# Side-chain preferences of a minibinder against a Flavobacteriaceae LTXXQ motif protein

The target was an LTXXQ motif family protein from Flavobacteriaceae.

Target sequence: MKLQYLNFLLLGFLFLAPVDINAQDPYLQTENKTAEEIAIALTRDYQAELGMTVEQGSKFRQKVEEFQIRRQKIDKMDLPMPEKMVLMKKLSRQETAEIANILTNPQLRAYKRLKRSMQPEQVTIN

Starting binder sequence: MEFESEEDRLLYLDAKAAYEEVVATGGEDQQELFVRSYFAMSDIEEMVEDGDYDGLHELLLELRALVEEAAEMIAREAQ

All structures and effects on binding described here were predicted computationally, and none was measured.

## Helix 2 and the target's methionines

The first design, V35W/A40R, scored far below the starting binder, which remained the working design. V35, in the binder's second helix, had rested against target M81, M85 and V123, while A40 only grazed target R116. The variant could not be placed reliably. Tryptophan may have been too bulky, or arginine repelled by R116, but the effects were not separated.

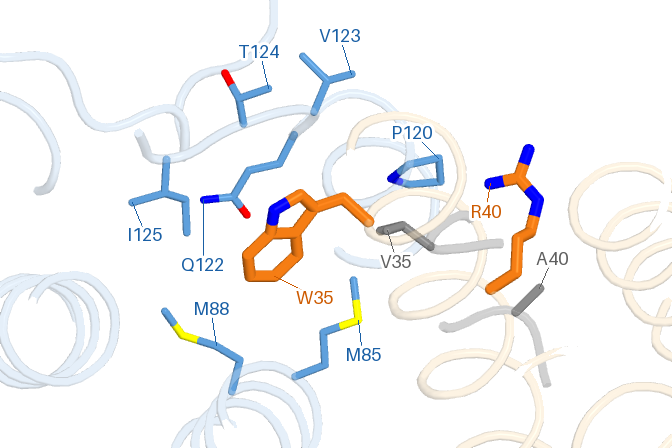
V35W/A40R, with old side chains in gray, new ones in orange and target residues, including M85, M88, V123 and I125, in blue. Here and below, any dashes link polar atoms that lie close in one sampled model; only those that persist from model to model count as bonds in the text.

Y38L alone sharply decreased predicted affinity. The tyrosine had lain against target M85, and with leucine no dependable binding mode emerged. Leucine is also hydrophobic, so the reach or flat face of the ring probably mattered.

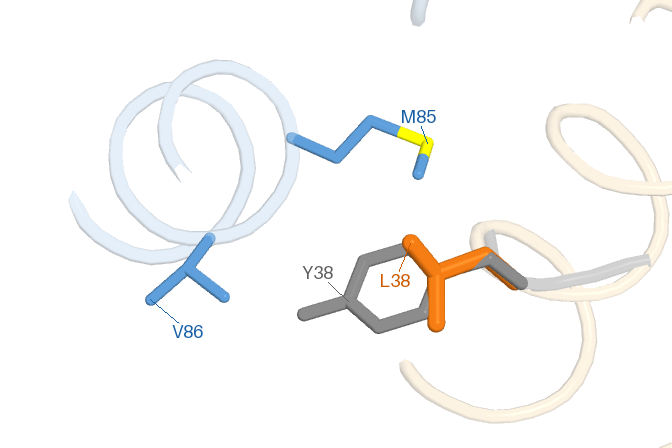
Y38L laid onto the earlier design's pose, beside target M85 and V86.

Y38K/E49T was expected to be a weaker binder than the working design. The binder adopted a different pose, losing both the contact of Y38 with target M85 and the salt bridge from E49 to target R93. Neither replacement found a steady partner, and a charged lysine was plausibly a poor match for methionine.

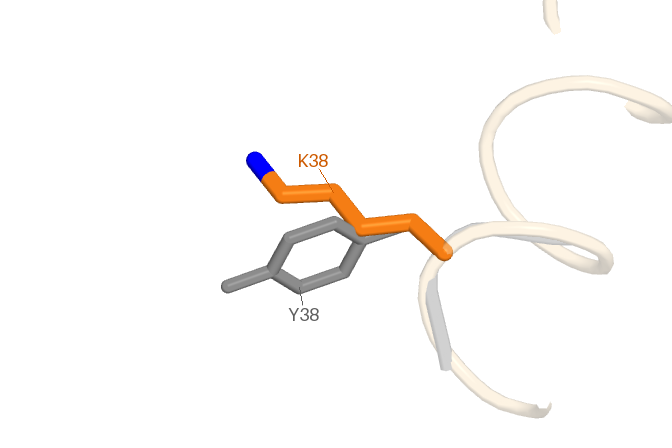
Y38K, with the old binder laid onto the new pose and no target residue near enough to draw.

## The target's basic residues and binder helix 3

Predicted affinity decreased with E49Y/L59Y. In a shifted pose, binder Y59 in helix 3 kept leucine's contact with target R116 and added a hydrogen bond to it, while Y49 gave up the salt bridge to target R93. An extra hydrogen bond thus did not ensure a net gain.

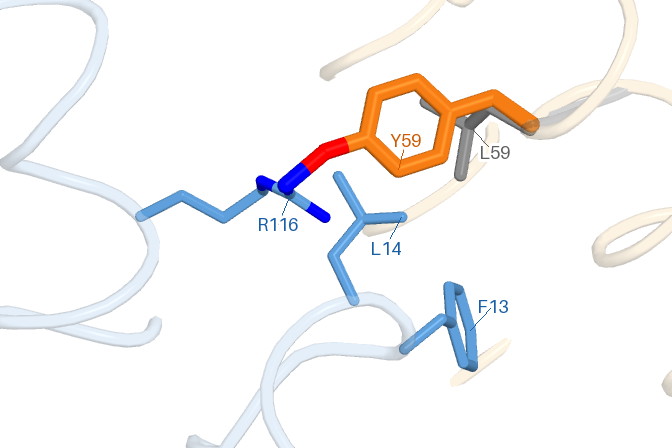
L59Y, with the old binder laid onto the new pose, near target F13, L14 and R116.

L59A scored about level with the working design. Alanine scarcely reached target R116, and as the pose shifted, binder D43 went from a salt bridge with that arginine to simple packing. Neither the leucine's bulk nor this ion pair appeared essential, and the change was not kept.

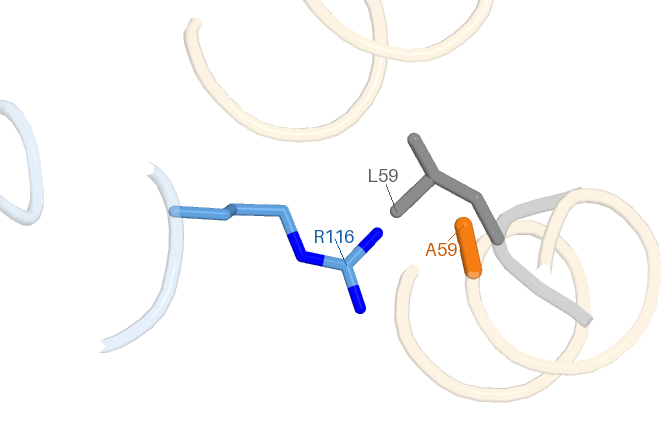
L59A beside target R116.

A40Q/D43E left predicted affinity essentially unchanged and was set aside. Binder Q40 made no lasting contact, and E43 lay against target R116 without aspartate's salt bridges to target K89 and R116. The binder moved so that its E45 replaced E46 as the partner of K89, suggesting that neighbouring acids could substitute for one another.

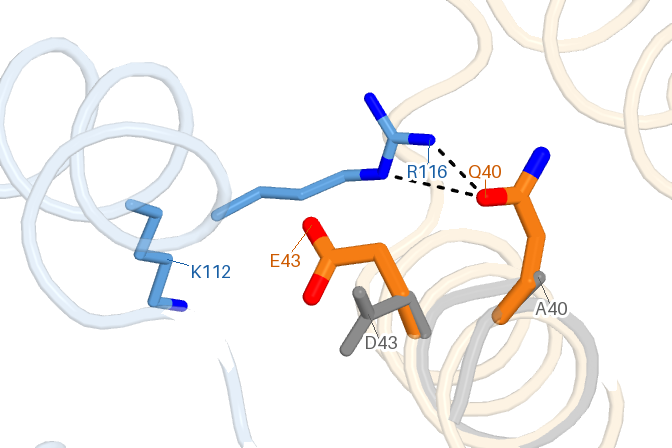
A40Q/D43E, with the old binder laid onto the new pose, near target K112 and R116.

## The hydrophobic patch and its surroundings

Y38I/L59E was expected to hurt binding severely. The original residues had contacted target M85 and R116, respectively, whereas the variant yielded no trustworthy complex. Since position 59 had tolerated alanine and position 38 had not tolerated leucine, loss of the ring was the likelier cause, although the glutamate may have contributed.

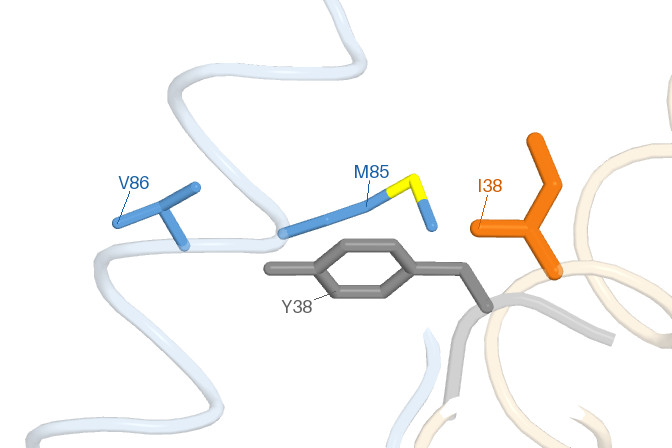
Y38I beside target M85 and V86.

With E32T, predicted affinity hardly moved, and the working design was retained. The glutamate had no stable partner, and threonine only brushed target I125. The salt bridge between binder E49 and target R93 also disappeared, which suggested that it was dispensable.

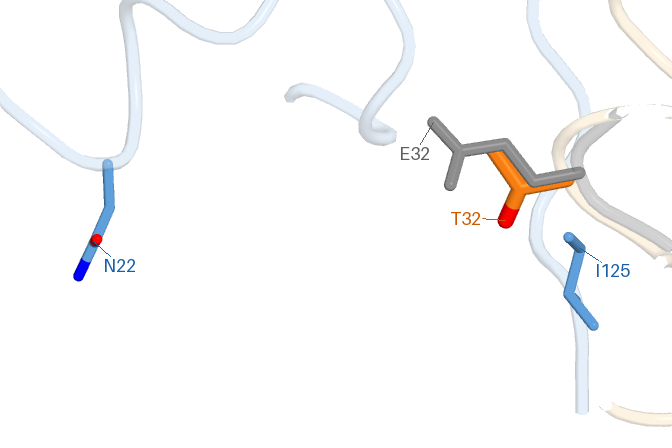
E32T with target N22 and I125.

R36K/Y38F scored above the working design and replaced it. Binder position 36 made no steady contact before or after, but F38, in a shifted pose, reached target V86 as well as M85. Removing the hydroxyl while keeping the ring may have suited this nonpolar surface, though Y38F was never tested without R36K.

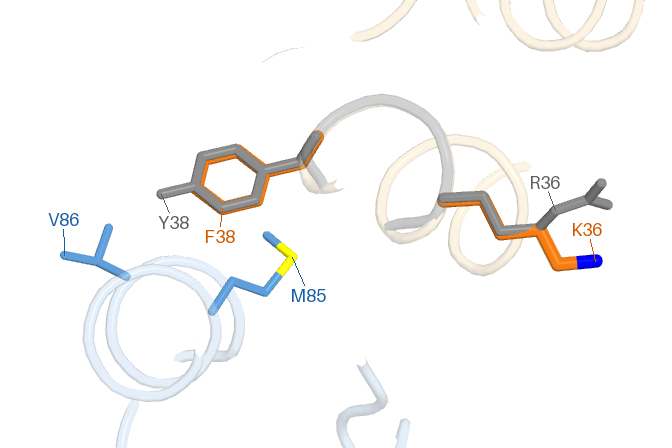
R36K/Y38F with target M85 and V86.

On this new background, F39A caused a large decrease in predicted affinity. Binder F39 had packed against target M85, M88 and E121, and without its ring the binder had no well-defined placement. A methyl group presumably left too much of that surface uncovered.

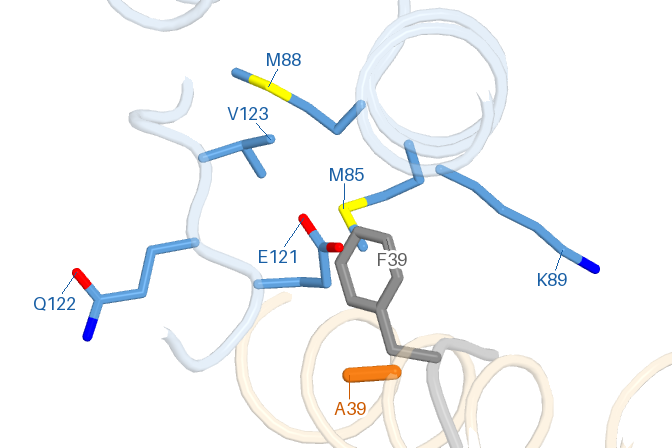
F39A among target M85, M88, K89, E121, Q122 and V123.

S42Q was expected to hurt binding. Both serine and glutamine lay against target K89, so the contacts did not explain the difference. The longer side chain may have fitted poorly where the helix approached the lysine.

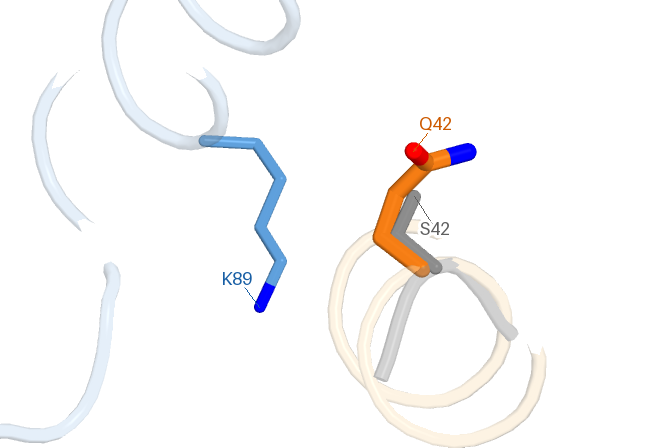
S42Q beside target K89.

V35T/D54G scored below the working design. Threonine resembles valine in shape but is polar, and it retained target M85 while losing M81 and V123. In a binder loop, glycine removed a marginal contact with target R113. Poorer hydrophobic packing was a reasonable explanation, but added loop flexibility could not be excluded.

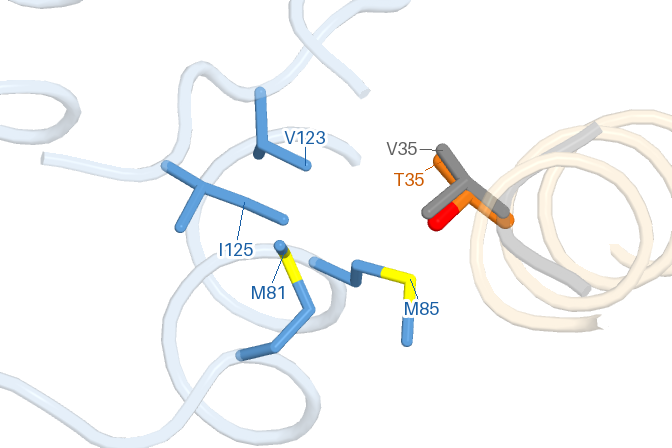
V35T with target M81, M85, V123 and I125.

F39Q/E62Q was expected to be a much weaker binder. Q39 touched target P120 in place of M85, M88 and E121, and Q62 lost the salt bridge to target R116. As the pose shifted, binder V35 left target V123 and binder D43 lost its salt bridges, despite some new packing elsewhere. Together with F39A, this pointed to a need for a large nonpolar residue at position 39, although the share due to E62Q was unknown.

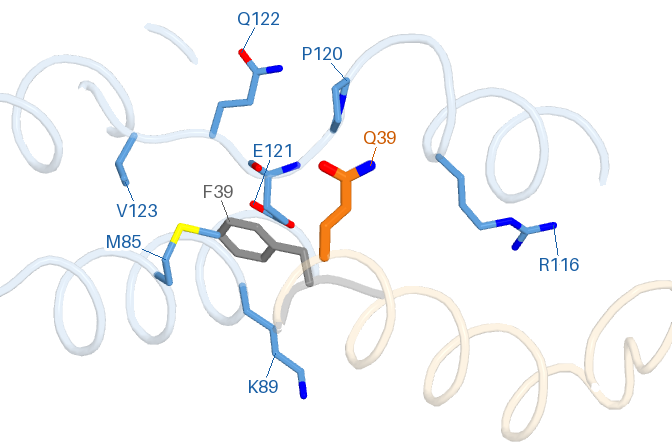
F39Q with nearby target residues, including M85, R116, P120 and E121.

## Helix 2 opposite target K89, R93 and R116

Predicted affinity decreased steeply with E46R/E49Q. Binder E46 had paired with target K89 and touched R93, while binder E49 had paired with R93. No reliable pose was found for the variant. Placing an arginine opposite these basic residues probably introduced repulsion, beyond the loss of the acids.

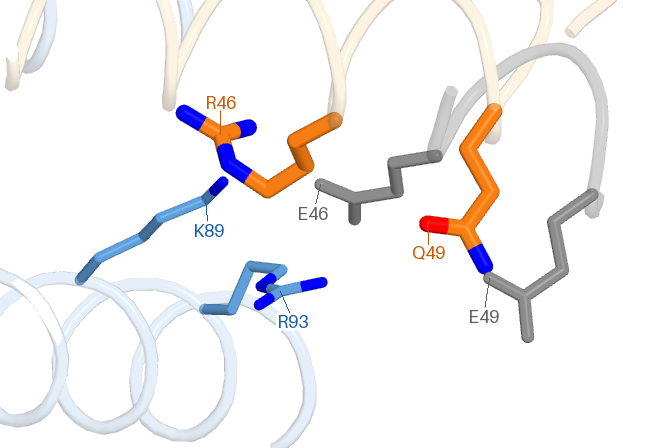
E46R/E49Q with target K89 and R93.

S42A increased predicted affinity and joined the working design. Alanine contacted target K89 just as serine had, so no new partner accounted for the gain. Given the result with glutamine, the position seemed to favor a small side chain, and alanine may also have stabilized the helix or better matched the lysine's aliphatic stem.

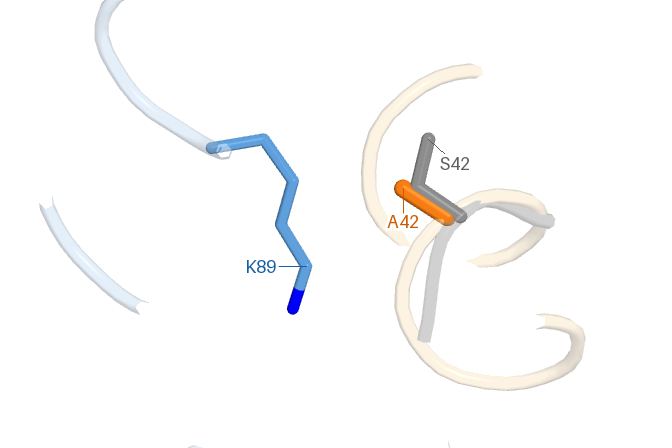
S42A beside target K89.

F34I/D43N was expected to help binding and was carried forward. Binder I34 lightly touched target M81 and M85, where phenylalanine had made no steady contact, and N43 packed against target R116 without the former salt bridges to K89 and R116. Binder Q31, F38 and F39 gained contacts with target M81, K89 and V123, respectively, while binder E46 parted from K89 and R93. Broader packing may have outweighed the lost ion pairs, but neither change could be credited alone.

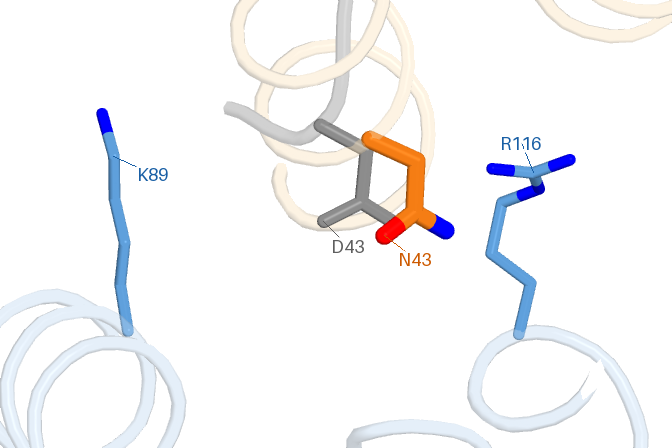
D43N with target K89 and R116.

## The interface as a whole

The best design combined F34I/R36K/Y38F/S42A/D43N. It scored far above the starting binder, and its interface was predicted with confidence.

Final binder sequence: MEFESEEDRLLYLDAKAAYEEVVATGGEDQQELIVKSFFAMANIEEMVEDGDYDGLHELLLELRALVEEAAEMIAREAQ

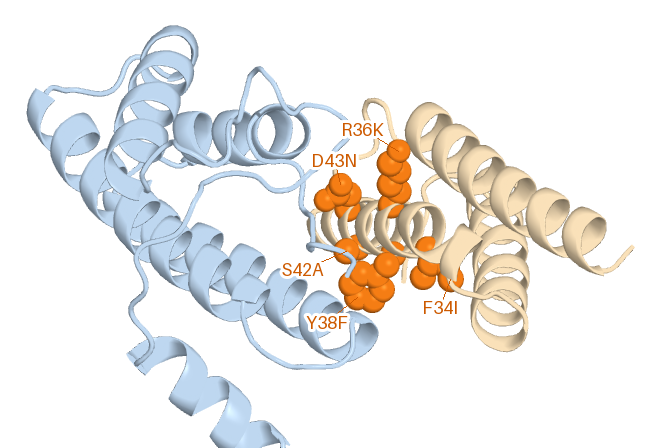
The final complex, with the target in pale blue, the binder in pale orange and side chains that differ from the start as orange spheres.

The predictions favored a binder whose second helix covered target M81, M85, V86, M88 and V123 with nonpolar side chains. Binder positions 35, 38 and 39 carried this interface, with a compact valine at 35 and aromatic rings at 38 and 39, both phenylalanine in the best design. Alanine was preferred at 42, and isoleucine at 34 with asparagine at 43 was favored as a pair. Beyond this core, binder acids met the target's basic residues: E45 with K89, E49 with R93, D50 with K112, and D52 and D54 with R113. Several individual salt bridges had seemed replaceable along the way, and positions 32 and 59 tolerated smaller residues.

The predictions argued most clearly against removing either ring or placing glutamine at 42. Less directly, through paired changes, they also disfavored a bulky or polar residue at 35 and a positive charge facing target K89 and R93.